Side-chain substitutions in a minibinder against bacterial SecA

This site on SecA, the preprotein translocase subunit, mixes exposed hydrocarbon with charged side chains and open loop backbone. A binder must cover the nonpolar surface while accommodating the polar groups beside it. The starting design is a 65-residue minibinder that presents two helices to the site. Every structure and outcome here is computed, and no binding has been measured.

Target sequence: MVRASGLNATVVYDIFSGKSRPGRDHAIMLAFGLKCTLRETQRLLRLAGVSELWCKQRRDAIIIWCIRNGFDRIATDDELYRMGEATLLPAD

Starting binder: MSERKRRIIRILEEIVIILIAFIINAEEFAKKSGGKDAKEAREIFEILKKLVRILLRALDELEED

Folding the sequences together gives this model.
């Protein structure tokens, strides 16, 4: 059982004490993980404090197309790579 | 749109902002941890992602009115 009493304050405190802020690509990847529509993605990006996707930017247009066609993050990165654009998940 | 509705939207958006921060930190914790701790962190961030999804849908519905 996942929710054994073993999920304790230590794990919760470590998560709550984090100071990480999402970069733009991290927020876009989050939107894919949440299976967001384009509209939900744009709101998520705005609320994360990063710029929304803009169809007049080539990379962003590819991402928009992938969202509209139901691609997941991996398939979207395949398209970005094929089209010569930087992927969402860095090579590191 | 009424001022009351506008305030509700703002409150829900602030909740989403907080949840985004928790999700990002849970992901970072899971990367740095192994075994049981990583599994627990992933379970936490899955719950938080479901909450964000629900809130984003609610926000869309409120703004369509």

In the starting model, the binder's first helix runs from target Leu47 past His26 to Ile15, while its second faces target Leu34, Arg39, Glu40 and Arg43. Substitutions always refer to the binder. Each trial is compared with the baseline, the best design up to that point, and is carried forward only if it ranks better.

Trial 1. The combination of p.Phe22Thr, p.Glu28Thr and p.Leu56Lys ranks far worse. Beforehand, binder Phe22 rests against target Phe16, binder Leu56 lies along target Glu40 and Arg43, and binder Glu28 only grazes the surface. The variant cannot be placed reliably. Losing an aromatic contact or adding positive charge beside target Arg43 could be responsible, but the effects cannot be separated.

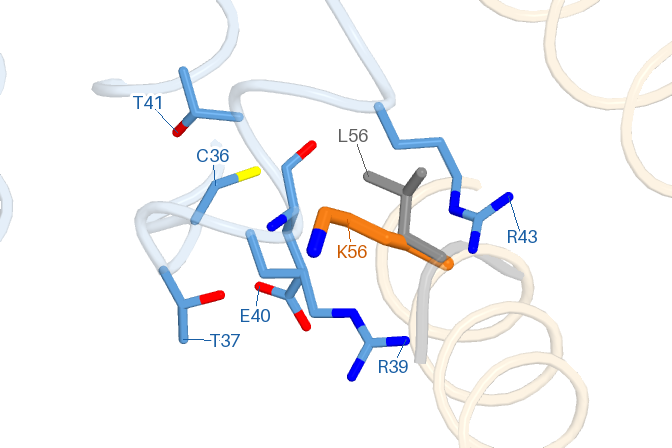
Binder p.Leu56Lys, overlaid on the earlier pose near target Arg39, Glu40 and Arg43, with the old side chain gray, the new one orange and target residues blue. Throughout, dashed lines are the polar contacts of just the one model drawn; a bond that most other predictions lack is treated as absent in the text.

Trial 2. Together, p.Glu13Gln and p.Ala21Glu rank far worse, and no dependable complex is predicted. Binder Glu13 forms salt bridges with target Arg43 and Arg46, which neutral glutamine cannot reproduce. Binder Ala21 has no consistent target partner, but a larger, charged residue there might also be disruptive.

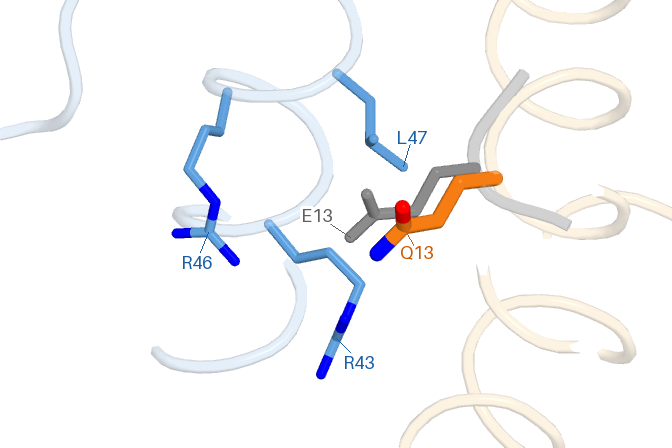
Binder p.Glu13Gln with target Arg43, Arg46 and Leu47.

Trial 3. With p.Glu13His and p.Leu56Phe, the design ranks about the same. Histidine keeps the contact with target Leu47 but gives up the salt bridges, while phenylalanine keeps leucine's partners and also reaches target Leu44. The binder repositions, gaining contact with target Leu30 and losing its hydrogen bond to target His26. Gains and losses may cancel.

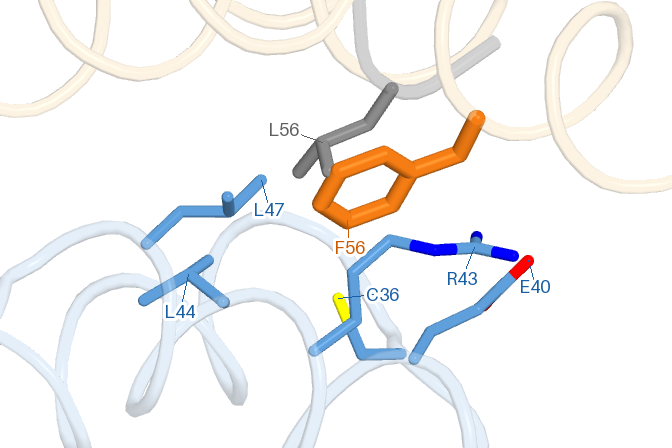
Binder p.Leu56Phe with target Glu40, Arg43, Leu44 and Leu47.

Trial 4. On its own, p.Asp60Gln ranks worse. The aspartate bridges to target Arg39 and Arg43, although it sits near the like charge of target Glu40. Glutamine removes both attraction and repulsion and merely touches target Arg39. The binder also moves, drawing its Ile20 off target Leu47 and Ala48, which may add to the cost.

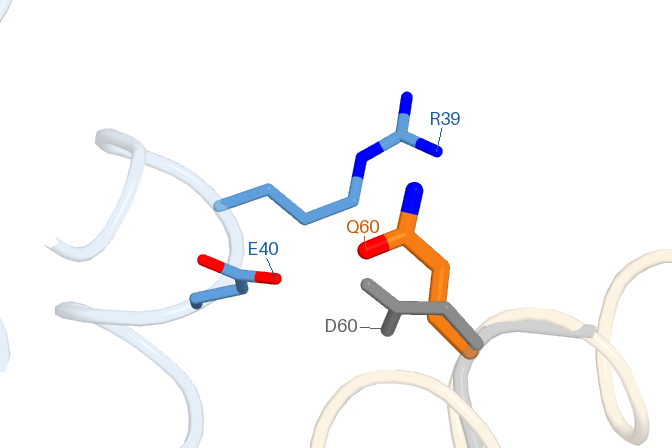
Binder p.Asp60Gln near target Arg39 and Glu40, with the old binder overlaid on the new pose.

Trial 5. The substitution p.Glu27Ala ranks worse. Binder Glu27 hydrogen-bonds to target His26, which alanine's methyl group cannot do. The variant's placement is uncertain, so this bond plausibly helps to orient the first helix.

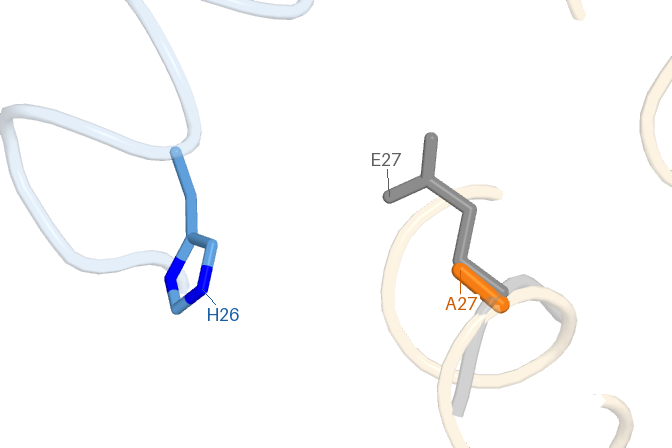
Binder p.Glu27Ala with target His26.

Trial 6. With p.Glu13Asp the design ranks better and becomes the baseline. The shorter acid loses the salt bridge to target Arg46 but keeps the one to Arg43 and the contact with Leu47. Farther along, binder Glu28 gains a hydrogen bond to target Ser20. Aspartate may hold its charge at a distance that lets the helix sit more comfortably.

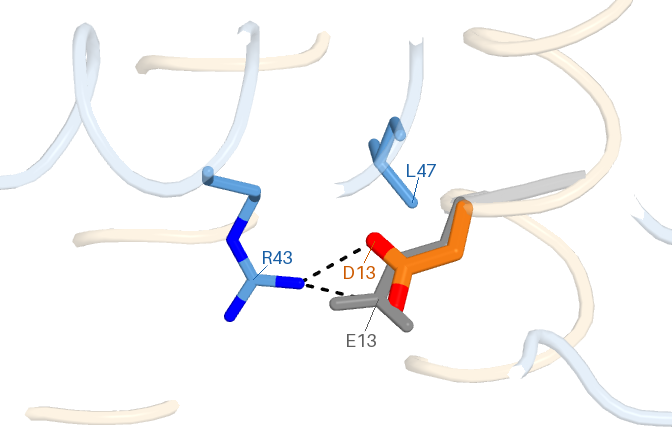
Binder p.Glu13Asp near target Arg43 and Leu47, with the old binder overlaid on the new pose.

Trial 7. The pair p.Arg53Lys and p.Glu64Asp ranks better, and both are kept. In the baseline model, the old residues only brush the target. Binder Lys53 now hydrogen-bonds to the backbone of target Leu34 and Lys35 and forms a salt bridge with target Glu40, while binder Asp64 pairs with target Arg39. Either or both could account for the gain.

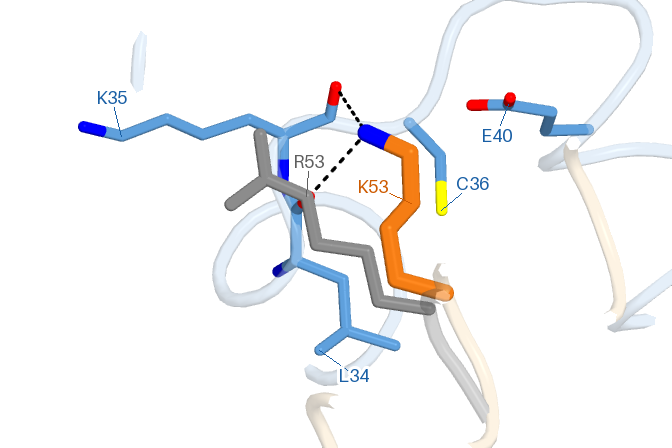
Binder p.Arg53Lys with target Leu34, Lys35, Cys36 and Glu40.

Trial 8. Introducing p.Glu63Tyr makes the design rank worse. Binder Glu63 pairs with target Arg39 and Arg43, whereas tyrosine finds no lasting partner, and binder Ile20 also leaves target Ala48. The arginines appear to favor a carboxylate over an uncharged ring here.

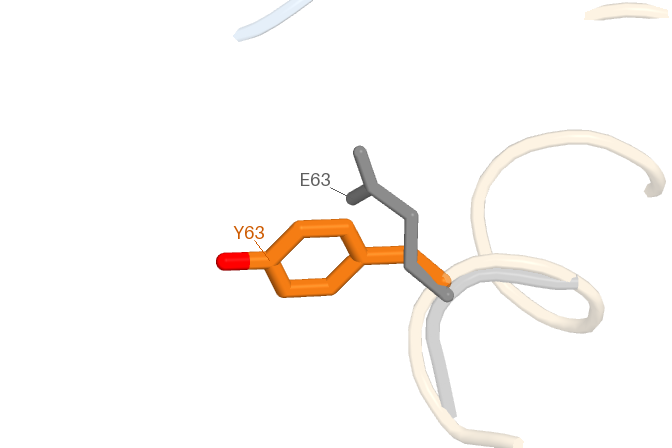
Binder p.Glu63Tyr, with the old binder overlaid on the new pose and no target residue near enough to draw.

Trial 9. The variant carrying p.Asp60Ile ranks better and replaces the baseline. Isoleucine lies against target Arg39 and Glu40, ending the like-charge encounter with the latter, although binder positions 60 and 63 both lose salt bridges to target Arg39. Glutamine also removed the charge and ranked worse on an earlier baseline, so nonpolar contact with the stems of these target side chains probably contributes.

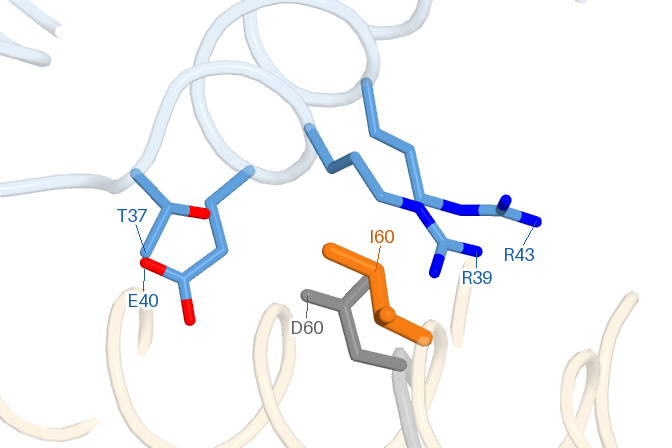
Binder p.Asp60Ile with target Arg39, Glu40 and Arg43.

Trial 10. The reversion p.Asp13Glu ranks worse. Glutamate still touches target Leu47 but lacks aspartate's salt bridge to target Arg43, and binder Leu56 and Leu59 lose contact with target Glu40 and Arg43, respectively. As in trial 6, the shorter acid seems to fit better.

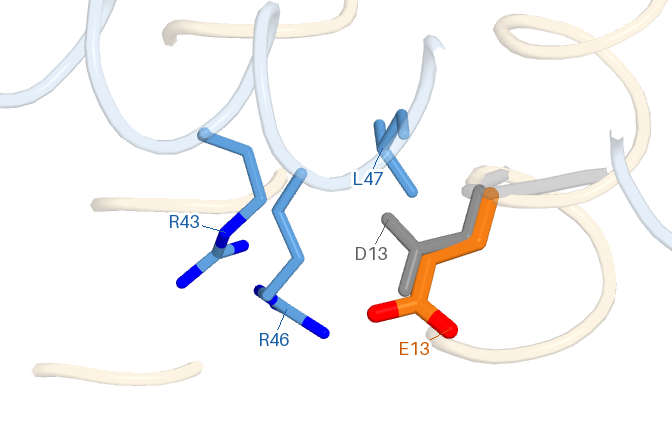
Binder p.Asp13Glu with target Arg43, Arg46 and Leu47.

Trial 11. With p.Leu12Lys, the design ranks far worse. Neither side chain engages the target consistently, so the contacts do not explain the drop. Leucine may support the binder's own fold.

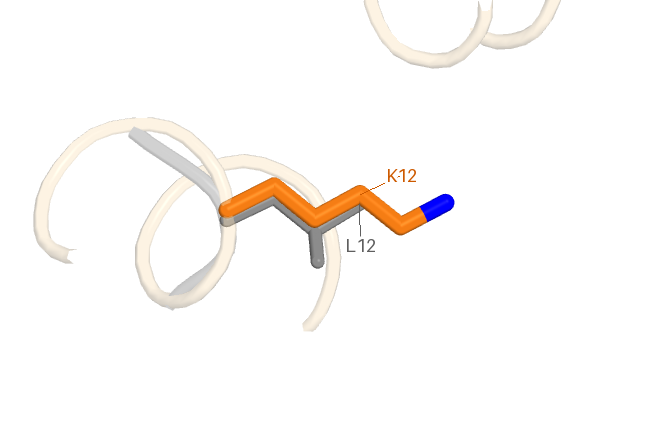
Binder p.Leu12Lys, with the old binder overlaid on the new pose and no target residue within drawing range.

Trial 12. The substitution p.Lys53Met ranks far worse. Methionine touches target Leu34 and Cys36 but has no amino group for the backbone hydrogen bonds or the salt bridge with target Glu40. Binder Arg57 takes over that bridge, while binder Val52 leaves target Leu34. Because another charge does not rescue the design, lysine's backbone bonds likely matter.

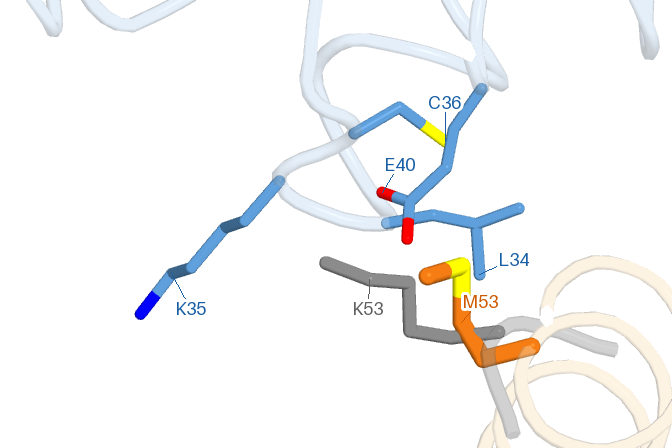
Binder p.Lys53Met with target Leu34, Lys35, Cys36 and Glu40.

Trial 13. Exchanging isomers through p.Ile17Leu yields a design that ranks far worse. Isoleucine meets target Ala9, Val12 and Leu47, while leucine only skims Leu47, and a new contact between binder Ile20 and target Leu44 does not compensate. Branching next to the backbone may suit this space.

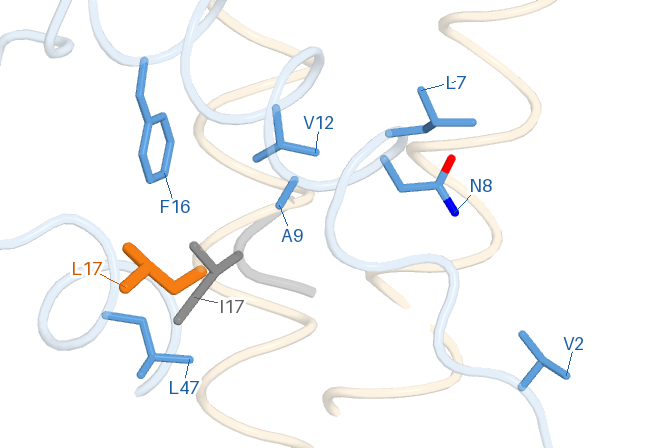
Binder p.Ile17Leu with target Ala9, Val12, Phe16 and Leu47.

Trial 14. Combined, p.Glu28Asp, p.Lys50Trp and p.Glu64Asp's successor p.Asp64Ile rank worse. Binder position 28 loses its faint contact with target Ser20, and tryptophan, like lysine, hardly reaches target Leu34. Isoleucine touches target Arg39 without aspartate's salt bridge, and binder Lys53 loses its bond to the target Leu34 backbone. The polar losses are plausible causes, though no substitution is isolated.

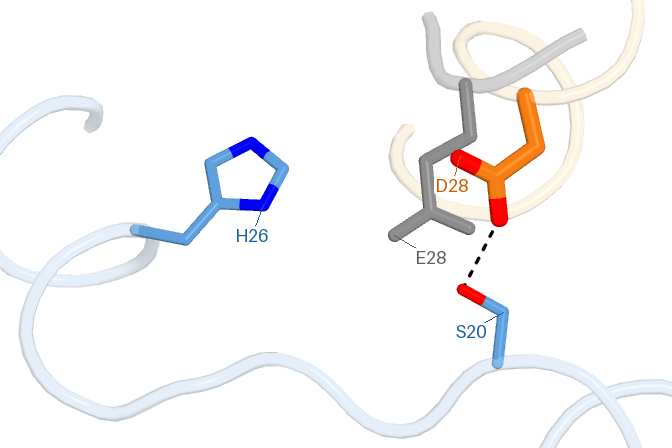
Binder p.Glu28Asp with target Ser20 and His26.

Trial 15. The set p.Lys32Asn, p.Lys49Arg and p.Leu59Ile ranks better, and all three enter the baseline. Binder Arg49 keeps lysine's contacts with target Leu30 and Leu34 and adds a hydrogen bond to the target Gly33 backbone. Binder position 59 still meets target Arg43, and position 32 stays out of the interface. Binder Ile20 also gains target Pro22 and Leu44, and binder Ile23 gains target Leu30. The new bond is suggestive, but the credit belongs to the set.

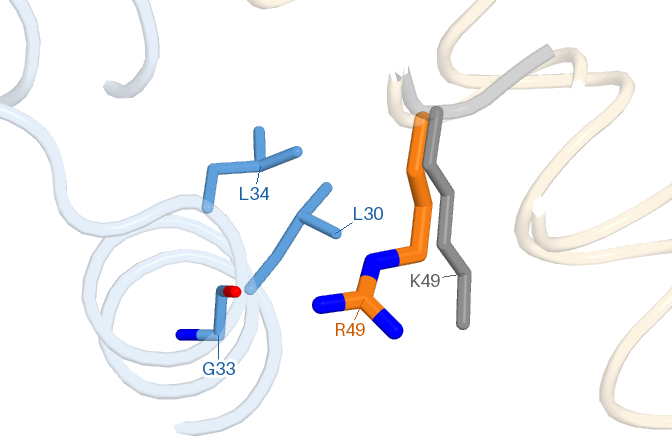
Binder p.Lys49Arg near target Leu30, Gly33 and Leu34, with the old binder overlaid on the new pose.

Trial 16. On this baseline, p.Leu12Lys ranks worse. The position again has no regular target partner, but the binder settles differently, losing contacts with target Pro22 and Leu30 and the bond from binder Asn25 to the target Ile15 backbone. This fits an indirect, structural role for leucine.

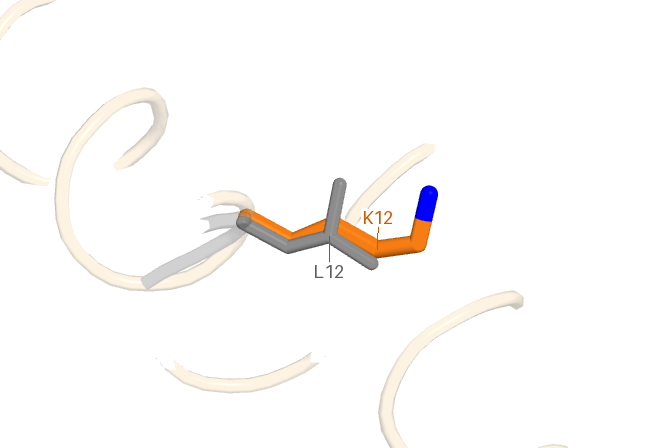
Binder p.Leu12Lys, with the old binder overlaid on the new pose and no target residue nearby to show.

Trial 17. Paired, p.Ile17Val and p.Ile20Leu leave the ranking about the same. Valine preserves the contact with target Leu47. Leucine holds target Leu44 and Ala48 but releases Pro22 and Leu47, which may be offset by new contacts elsewhere, including a hydrogen bond from binder Asp37 to target Asn8.

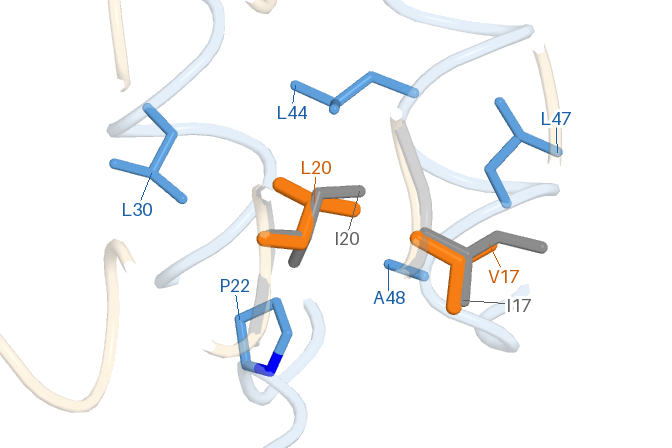
Binder p.Ile20Leu and p.Ile17Val with target Pro22, Leu30, Leu44, Leu47 and Ala48.

Trial 18. With p.Leu56Asp the design ranks far worse and has no trustworthy docked position. Binder Leu56 covers target Leu44 and lies along target Glu40 and Arg43. Aspartate would remove that nonpolar cover and put a negative charge beside the glutamate, probably outweighing any attraction to the arginine.

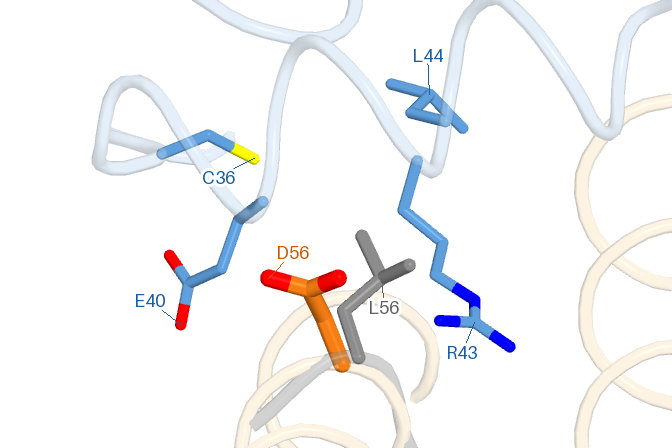
Binder p.Leu56Asp, overlaid on the earlier pose near target Glu40, Arg43 and Leu44.

Trial 19. Alone, p.Ile17Val ranks about the same. Valine maintains the contact with target Leu47, and binder Asp37 again bonds to target Asn8. Since valine shares isoleucine's branching and leucine does not, shape appears to matter more than size here.

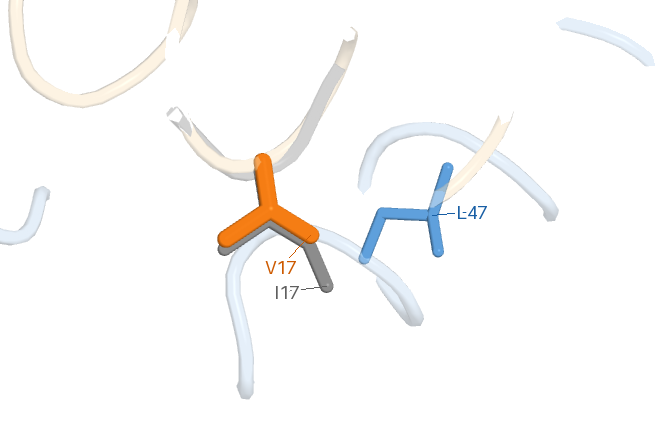
Binder p.Ile17Val with target Leu47.

The best design overall is the baseline from trial 15, which carries p.Glu13Asp, p.Lys32Asn, p.Lys49Arg, p.Arg53Lys, p.Leu59Ile, p.Asp60Ile and p.Glu64Asp. It ranks far better than the start, and its interface is predicted with confidence.

Final binder: MSERKRRIIRILDEIVIILIAFIINAEEFAKNSGGKDAKEAREIFEILRKLVKILLRAIIELEDD

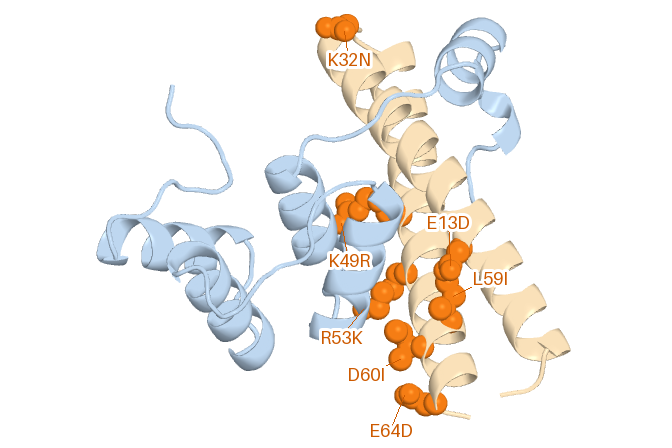
The final complex, with the target pale blue, the binder pale orange and side chains that differ from the start as orange spheres.

The predictions favor a nonpolar center with precisely placed polar groups around it. On the binder, that means isoleucine or valine at 17 against target Leu47, an aliphatic residue at 20 over target Leu44 and Ala48, and hydrophobic side chains at 56 and 60 along the target's charged helix. Binder Phe22, Ile24, Asn25 and Phe29 continue the modelled interface toward target Ile15 and the adjoining loop, though none is varied alone.

Among the binder's polar positions, the predictions favor aspartate at 13 for target Arg43, glutamate at 27 for target His26, glutamate at 63 for target Arg39 and Arg43, and lysine at 53 for target Glu40 and the nearby backbone. Binder Arg49 and Asp64 are supported only in combination with other substitutions. The changes to avoid are leucine at 17, methionine at 53, aspartate at 56, glutamine at 60, removal of the acids at 27 or 63, and lysine at 12, even though that position lies outside the interface.